# Substitutions in a nanobody against DNA polymerase III subunit chi

Target, DNA polymerase III subunit chi from Piscirickettsiaceae: MNTNAMPSDTPDVLFYVLNSSDLASRQHFVCKLVQKIWQQNRHCDICCHHPAELTALDEAIWLFKPEAFIPHAIAQNPPAPIQLWFDQVDRPCHDILVNLHPDFQTYFQSYQRTIEVLDQSPELIQRGRDRWRRYQSLGFDPVLHKIP

Starting nanobody (VHH): EVQLVESGGGLVQPGGSLRLSCAASGFPFDEFTMSWVRQAPGKGLEWIGRIDAFGFTDYNPSLKSLVTISRDNSKNTLYLQMNSLRAEDTATYYCARRRPVDLLTPPGTGGLAYWGQGTTVTVSS

Backbone model:
Amino acid sequence: MNTNAMPSDTPDVLFYVLNSSDLASRQHFVCKLVQKIWQQNRHCDICCHHPAELTALDEAIWLFKPEAFIPHAIAQNPPAPIQLWFDQVDRPCHDILVNLHPDFQTYFQSYQRTIEVLDQSPELIQRGRDRWRRYQSLGFDPVLHKIP
Amino acid sequence: EVQLVESGGGLVQPGGSLRLSCAASGFPFDEFTMSWVRQAPGKGLEWIGRIDAFGFTDYNPSLKSLVTISRDNSKNTLYLQMNSLRAEDTATYYCARRRPVDLLTPPGTGGLAYWGQGTTVTVSS
Repeated sequence: MNTNAMPSDTPDVLFYVLNSSDLASRQHFVCKLVQKIWQQNRHCDICCHHPAELTALDEAIWLFKPEAFIPHAIAQNPPAPIQLWFDQVDRPCHDILVNLHPDFQTYFQSYQRTIEVLDQSPELIQRGRDRWRRYQSLGFDPVLHKIP
Repeated sequence: EVQLVESGGGLVQPGGSLRLSCAASGFPFDEFTMSWVRQAPGKGLEWIGRIDAFGFTDYNPSLKSLVTISRDNSKNTLYLQMNSLRAEDTATYYCARRRPVDLLTPPGTGGLAYWGQGTTVTVSS
């Protein structure tokens, strides 16, 4: 098969689109993702813009399943397996990026996997459409997962 | 049981037009990027183009002026409109779906995974 003109799927890009529209539900889903990433012995950077959102997510991960401790930290050196970042990732883990920031992260290409988590709020619907096209314009073929 | 069934092929005169259909079942069609590929007799597969879940298309640059891909998610159907057909467009045409990828899938295992049996287009006087 001649696939030379096809979009790249390495590294890959996953979109999770939630049926909810509130921040707490979105952050709870991020906790589920982070748990699975940790259980697979993978590492993850989570990029946020708003300090209150970052703090809330840090606490949500801490409280998610206390008996199943998820090692995480905010911008720690040496890094925790799950790292939270404000505005930009200074020391990328190069494994998985979870982008919760309103800006497109052009450094995503240094990761094996980039994850966008979106919901039904108006701003995230529009952000999702813009990012989907942006990844495609860079030669990627993002994968859509609708979460009920 | 993913199924892709192409139809609409046949004999067409040079300069003519033809619309091919691909009926999809066994997966959430509206979530998948879909592609058309073709294979001329004695030749390898040639990628024609794709259409994503939101209707945006990308085409093989050498075919861009000849084809239009569309989809109808309410009917789980993918379409390929071909215009100004030439003898060199004689081929078996296939629709294809990408390999599913989720959080548990190792990176780099994407690509096209499922093809139908194809529909043959012959361009001849």

The site spanned strands of chi and the helices flanking them. The nanobody's CDR1 lay by target K146, and CDR2 met the helix carrying target W132, R133 and Q136. The long CDR3 ran from target D141, across the strands at L14, Y16 and R113, to the helix bearing K36 and Q40, while the framework touched chi's N-terminal tail.

All structures, and the direction of every change in binding, were computed predictions that no measurement confirmed. Numbering is sequential along each chain and follows no antibody scheme.

## R98→Y

The first mutant put tyrosine in place of CDR3 R98, which packed against target D141 and V143 and held D141 through a salt bridge and a hydrogen bond to its backbone. The result was a predicted loss relative to the start. The mutant could not be placed reliably on chi, but a neutral ring would presumably forfeit the charge pairing.

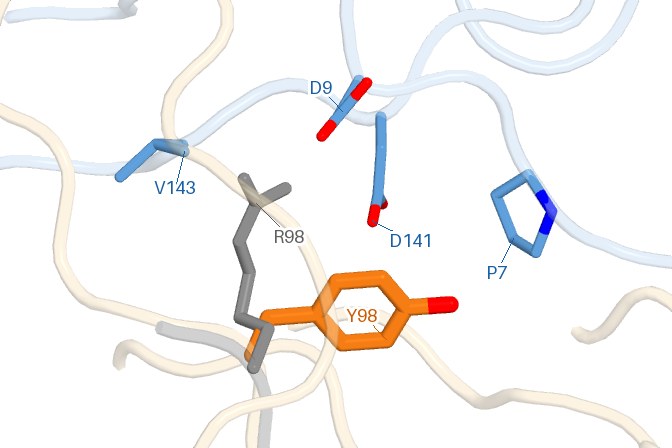
R98→Y near target D141 and V143, with the old side chain in gray, the new one in orange and target residues in blue. Only one of the repeated predictions is pictured each time, with dashes for its possible hydrogen bonds; a bond that most other predictions lack is treated as absent in the text.

## V101→F

V101, in CDR3, rested on target L14 and hydrogen-bonded through its backbone to target H145. Phenylalanine here was expected to hurt, so the starting design was kept. No trustworthy model of the complex emerged; the ring may have been too large for the space over the strands.

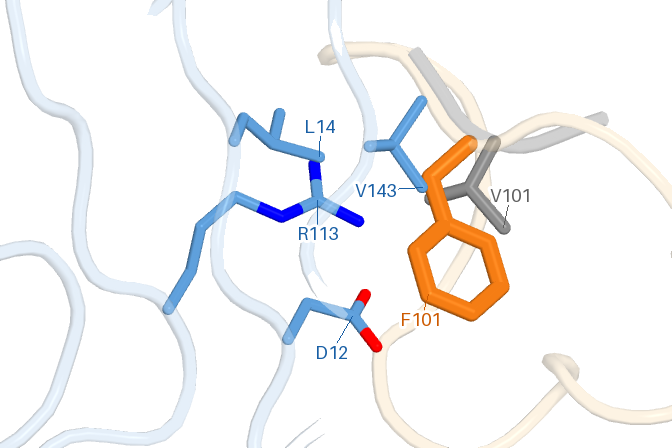
V101→F beside target L14, R113 and V143.

## D102→I

Isoleucine replaced CDR3 D102, which only grazed target L14, Y16, R113 and H145. Predicted affinity decreased. The mutant's position was uncertain, and such light contacts do not explain the loss, though the aspartate might have supported the loop's shape.

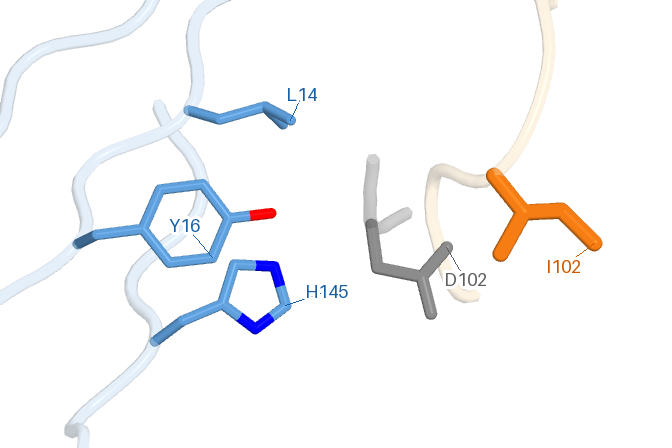
D102→I laid onto the earlier design's pose, with target L14, Y16 and H145.

## L103→G

This substitution removed the side chain of CDR3 L103, which lay against target L33 and K36 while its backbone hydrogen-bonded to target Y16 and R113. It gave a predicted loss, leaving the start as the best design so far. There was no dependable pose to inspect, but glycine probably both gave up hydrophobic packing and loosened the loop.

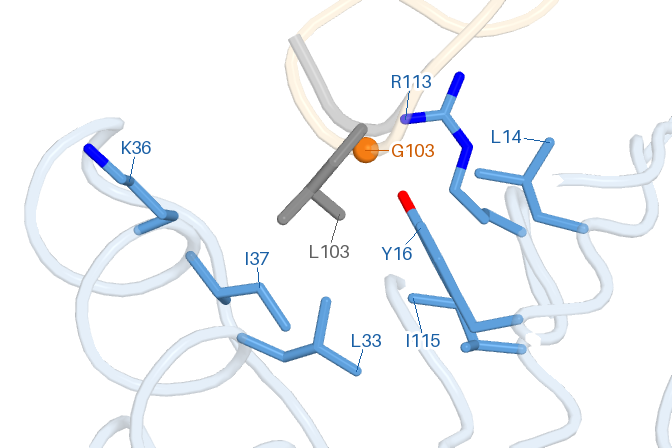
L103→G among target Y16, L33, K36 and R113.

## E31→D

In CDR1, E31 leaned on target K146 and was shortened to aspartate. Predicted affinity increased, and this mutant became the best design so far. D31 packed against target L144 and K146 and formed a salt bridge with the lysine, while the binder's D30 lost its own. Since the charge was unchanged, the shorter side chain seems to have positioned the carboxylate better.

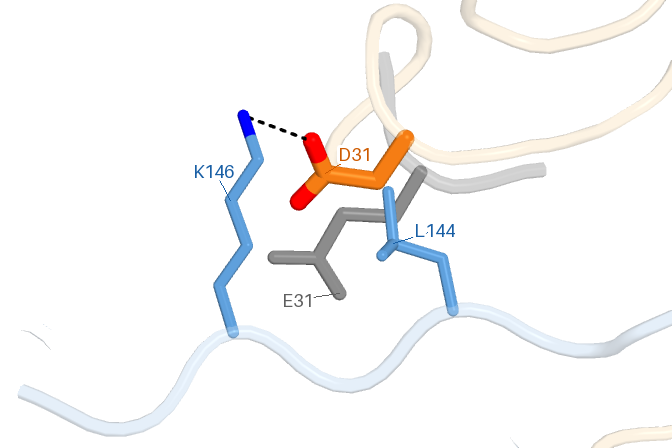
E31→D with target L144 and K146.

## R50→H

Histidine was tried at CDR2 R50, which touched target P7 and Q136, hydrogen-bonded to the backbone of Q136 and F140, and formed a salt bridge with D141. The predicted loss was large, and arginine stayed. Although the mutant's binding mode was unresolved, a short, mostly neutral histidine would be unlikely to supply either the reach or the charge for that network.

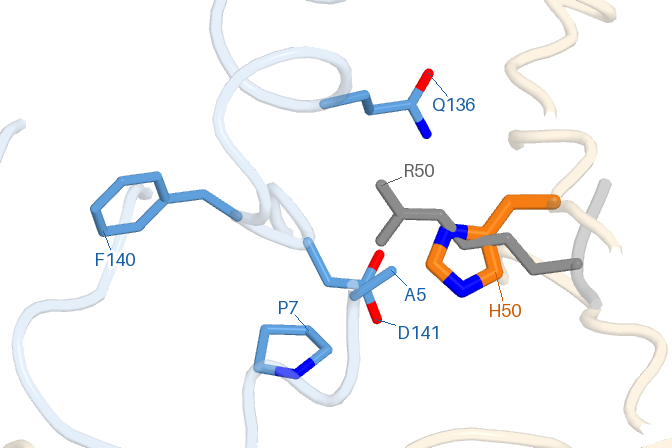
R50→H near target P7, Q136, F140 and D141.

## D52→S/L104→Y

Two loops changed together. In CDR2, D52 had packed against and hydrogen-bonded to target W132 and Q136; in CDR3, L104 had touched target Q40. Serine and tyrosine at these positions were expected to help, and both were carried forward with D31.

S52 kept only the contact with target W132, and Y104 reached target K36 as well as Q40. Nearby, binder F56 gained packing on target R129 and W132, and binder D58 on target Q136. The smaller serine may have let CDR2 settle against its helix, and the tyrosine may have covered the other helix better, but neither substitution was tested alone.

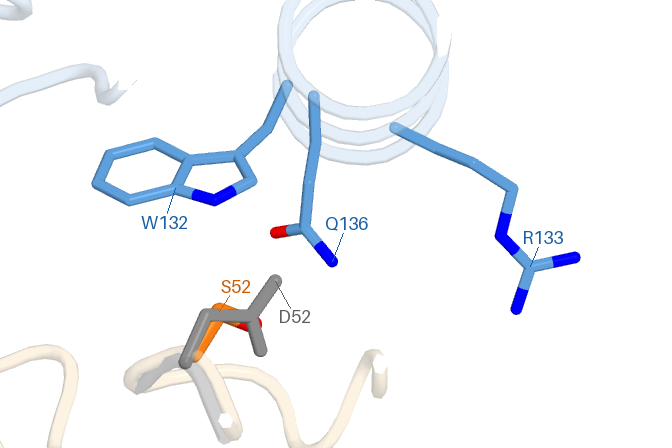
D52→S beside target W132, R133 and Q136.

## D58→L/G108→T

Leucine replaced CDR2 D58, which lay against target Q136, and threonine replaced CDR3 G108, which skimmed target D9, T10 and D12. Predicted affinity decreased sharply, and neither was kept. The complex could not be modelled with confidence. Removing the acid, crowding a glycine position with a branched side chain, or both could have been responsible.

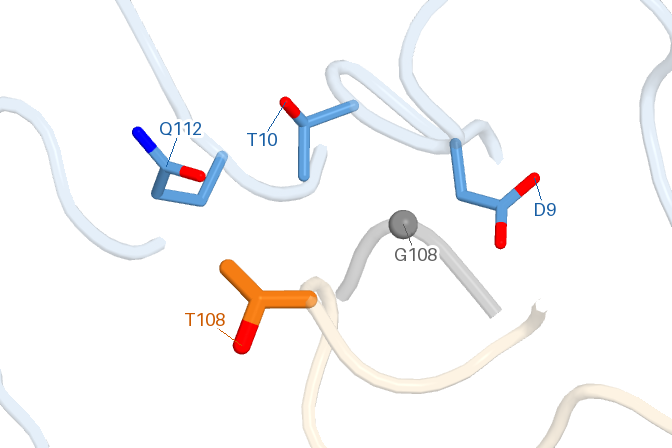
G108→T near target D9, T10 and Q112.

## R98→G

Binder R98, still paired with target D141 and packed against V143, was cut back to glycine. This was expected to hurt badly, and no reliable pose was found. That both an aromatic ring and an absent side chain fared worse suggests a need for the arginine's charge and hydrogen bonding.

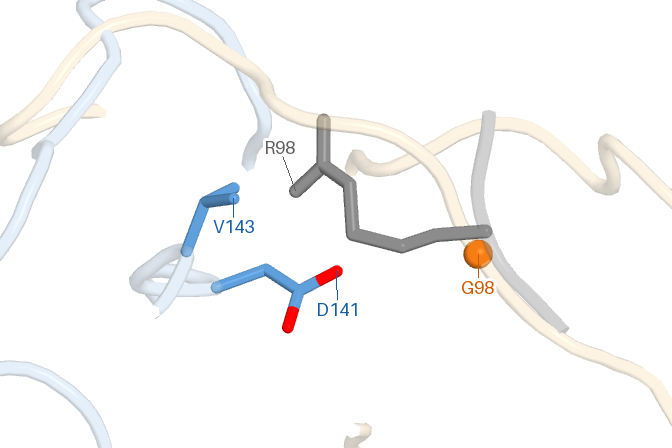
R98→G laid onto the earlier design's pose, with target D141 and V143.

## D31→E

This mutant restored glutamate at CDR1 position 31, where aspartate had contacted target K146 and formed a salt bridge with it. A predicted loss followed, so D31 remained. E31 packed against target L144 and K146, but the salt bridge passed back to binder D30. Apparently the lysine was better engaged from position 31.

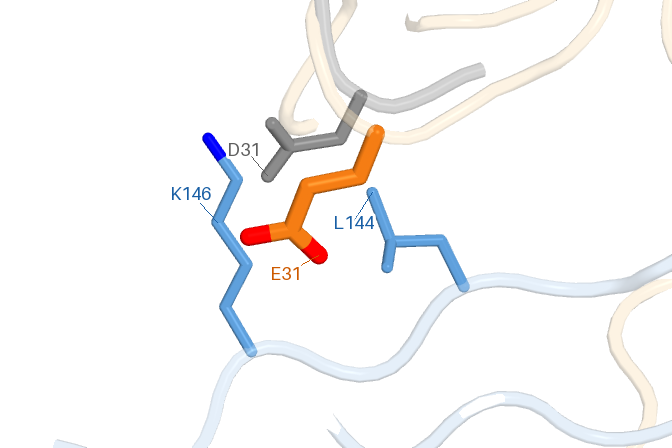
D31→E with target L144 and K146.

## P107→H

CDR3 P107, which sat against target R42 and Q112, was exchanged for histidine. The outcome was a large predicted loss. H107 touched target T10, P11 and Q112 and hydrogen-bonded to the Q112 backbone, and binder V101 gained packing on target L14. However, the contact with target R42 disappeared, as did the backbone hydrogen bond from binder G111 to target D9. Proline's rigidity probably mattered more to the loop than the added contacts did.

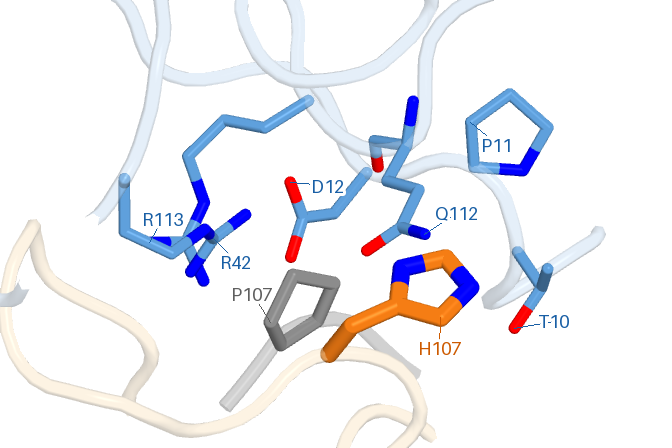
P107→H among target T10, P11, R42 and Q112.

## D102→F

Phenylalanine went in at CDR3 D102, still only lightly in touch with target L14, Y16, R113 and H145. Predicted affinity decreased steeply, and the mutant had no well-defined placement. The contacts again offered little explanation. With isoleucine also disfavored, a small polar or acidic residue may suit this spot near target R113.

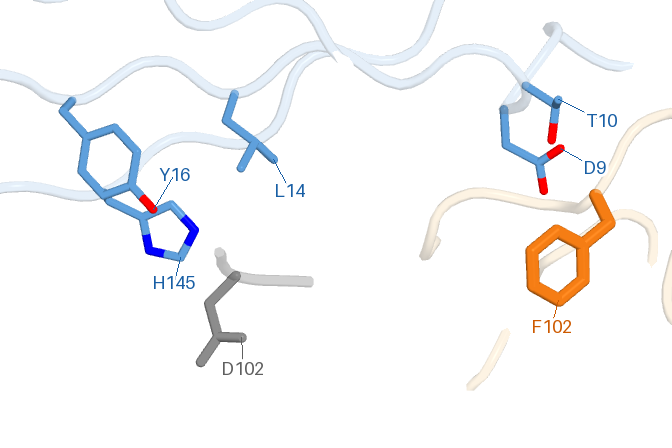
D102→F laid onto the earlier design's pose, with target L14, Y16 and H145.

## A53→P

In CDR2, A53 made only glancing contact with target L144. Proline there brought a predicted gain and joined the best design so far. P53 packed against both target W132 and L144, and framework W47 picked up a contact with target M1. The ring likely filled space between chi's helix and strand, and it may also have stiffened the loop.

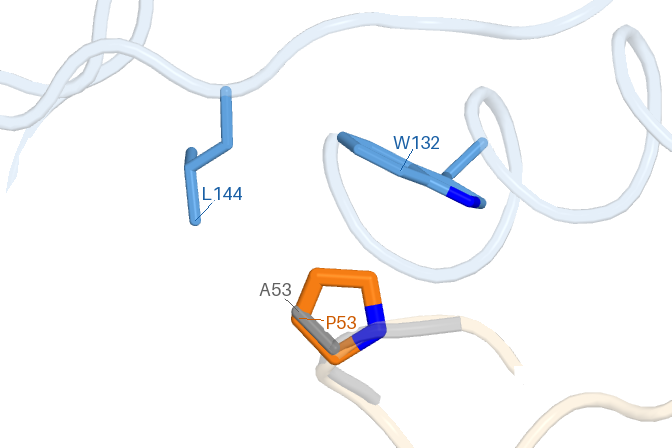
A53→P with target W132 and L144.

## F54→E

The neighboring binder residue, F54, rested on target W132 and was changed to glutamate. The substitution was expected to hurt considerably and was dropped. E54 found no stable partner and the nanobody shifted. Binder F56 lost its packing on target W132 and its backbone hydrogen bond to Q136, and binder W47 left target M1. A carboxylate was presumably a poor replacement for an aromatic ring against the tryptophan.

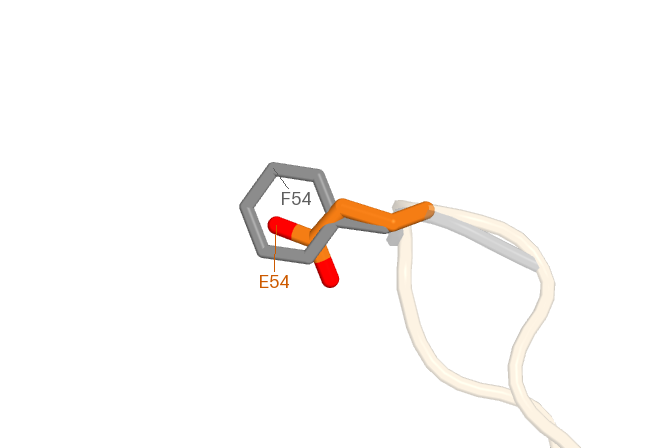
F54→E with the old binder laid onto the new pose and no target residue close enough to be drawn.

## D58→K

Lysine reversed the charge of CDR2 D58, which by then touched target M1 and Q136. This produced a large predicted loss. K58 made no lasting contact with chi, binder R50 lost its packing and hydrogen bond at target Q136, and binder W47 lost target M1. New contacts from binder T33 to target D141 and binder L103 to target L33 evidently did not compensate. One reading is that the acid had helped orient R50, which a lysine would tend to repel.

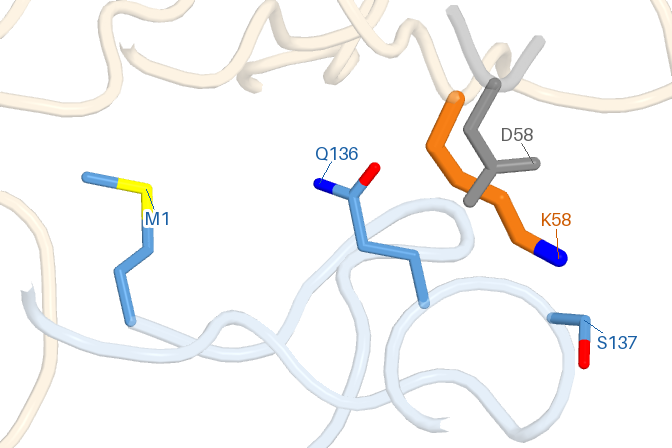
D58→K near target M1, Q136 and S137.

## D31→G/Y59→V

Glycine replaced CDR1 D31, which packed against target L144 and K146 and paired with the lysine's charge, while valine replaced CDR2 Y59, which just brushed target M1. Together they decreased predicted affinity. G31 scarcely reached target L144, V59 had no consistent contact, and binder W47 lost target M1. Binder D30 took over the salt bridge, and binder V101 gained packing on target L14. Losing D31 would fit the earlier results, although the valine's share could not be separated.

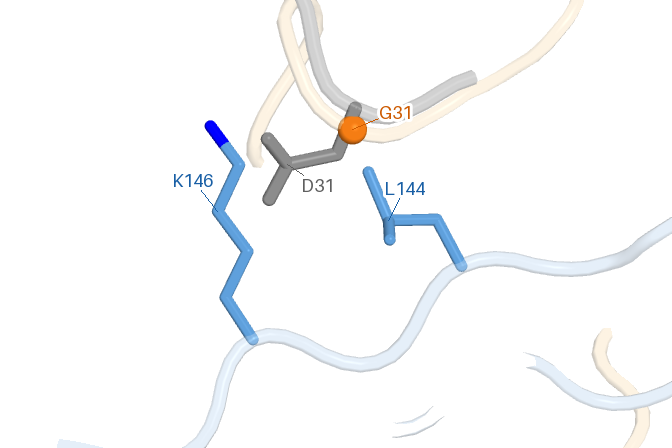
D31→G with target L144 and K146.

## D31→E/Y104→F

Here binder D31, the salt-bridge partner of target K146, was lengthened to glutamate, and binder Y104, lying on target K36 and Q40, lost its hydroxyl. The pair was expected to hurt and was not retained. Both new residues kept their predecessors' packing partners, but the salt bridge moved to binder D30 again. Binder R98 gained a salt bridge to target D9, and binder W47 lost target M1. Because D31→E alone had been a predicted loss, it may account for this one, leaving the hydroxyl's value unknown.

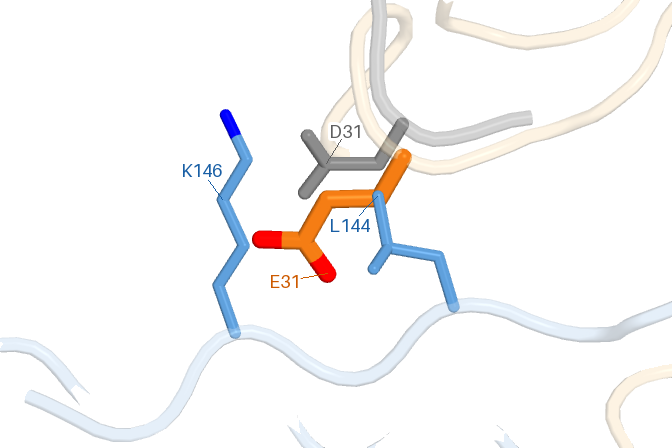
D31→E beside target L144 and K146.

## D58→A

Binder D58, in contact with target M1 and Q136, was trimmed to alanine. Predicted affinity decreased greatly. A58 had no steady hold on chi, binder W47 lost target M1, and binder R50 lost its packing on target Q136 and its salt bridge to D141. Simply removing the acid thus disturbed R50, which supports the idea that D58 positioned it. The same effect could have contributed in D58→L/G108→T.

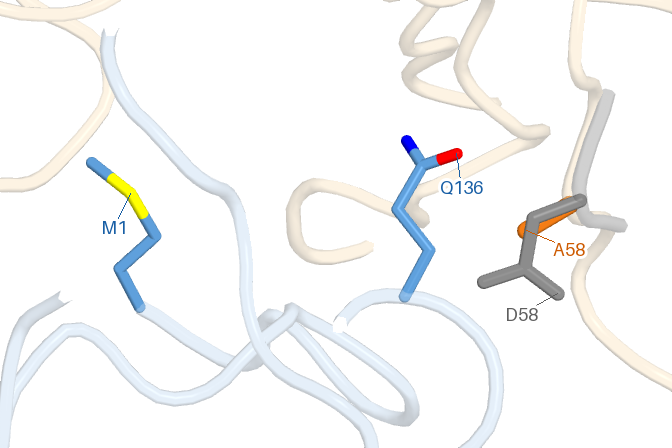
D58→A near target M1 and Q136.

## E31→D/D52→S/A53→P/L104→Y

The best design overall was the mutant that added A53→P to E31→D and D52→S/L104→Y. It showed a large predicted gain over the start, and its interface was modelled with confidence.

Final sequence: EVQLVESGGGLVQPGGSLRLSCAASGFPFDDFTMSWVRQAPGKGLEWIGRISPFGFTDYNPSLKSLVTISRDNSKNTLYLQMNSLRAEDTATYYCARRRPVDLYTPPGTGGLAYWGQGTTVTVSS

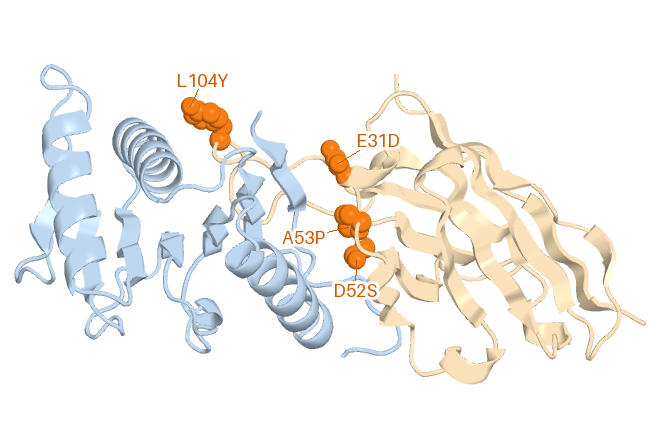
The whole final complex, with the target in pale blue, the binder in pale orange and side chains that differ from the start as orange spheres.

## What the predictions favored against chi

Around target D141, the predictions favored arginines at binder positions 50 and 98, with an aspartate at 58 that appeared to support R50. Target W132 suited a largely nonpolar CDR2 surface made of P53, F54 and F56. Target K146 was best met by aspartate at binder position 31, where even glutamate was a predicted loss.

Along CDR3, the favored residues were a compact valine at 101, aspartate at 102, leucine at 103 and proline at 107, in a loop whose backbone hydrogen-bonded to target R113, H145 and D9. Serine at 52 and tyrosine at 104 were favored as a pair, with the tyrosine covering target K36 and Q40.

The predictions argued against replacing either arginine, neutralizing or reversing D58, putting an acid at 54, or trading L103 for glycine or P107 for histidine. They also disfavored a bulky ring at 101 and hydrophobic residues at 102. Sparse contact with chi did not mean a position was free to change: binder D58 and D102 touched it only modestly, yet every replacement tried came with a predicted loss.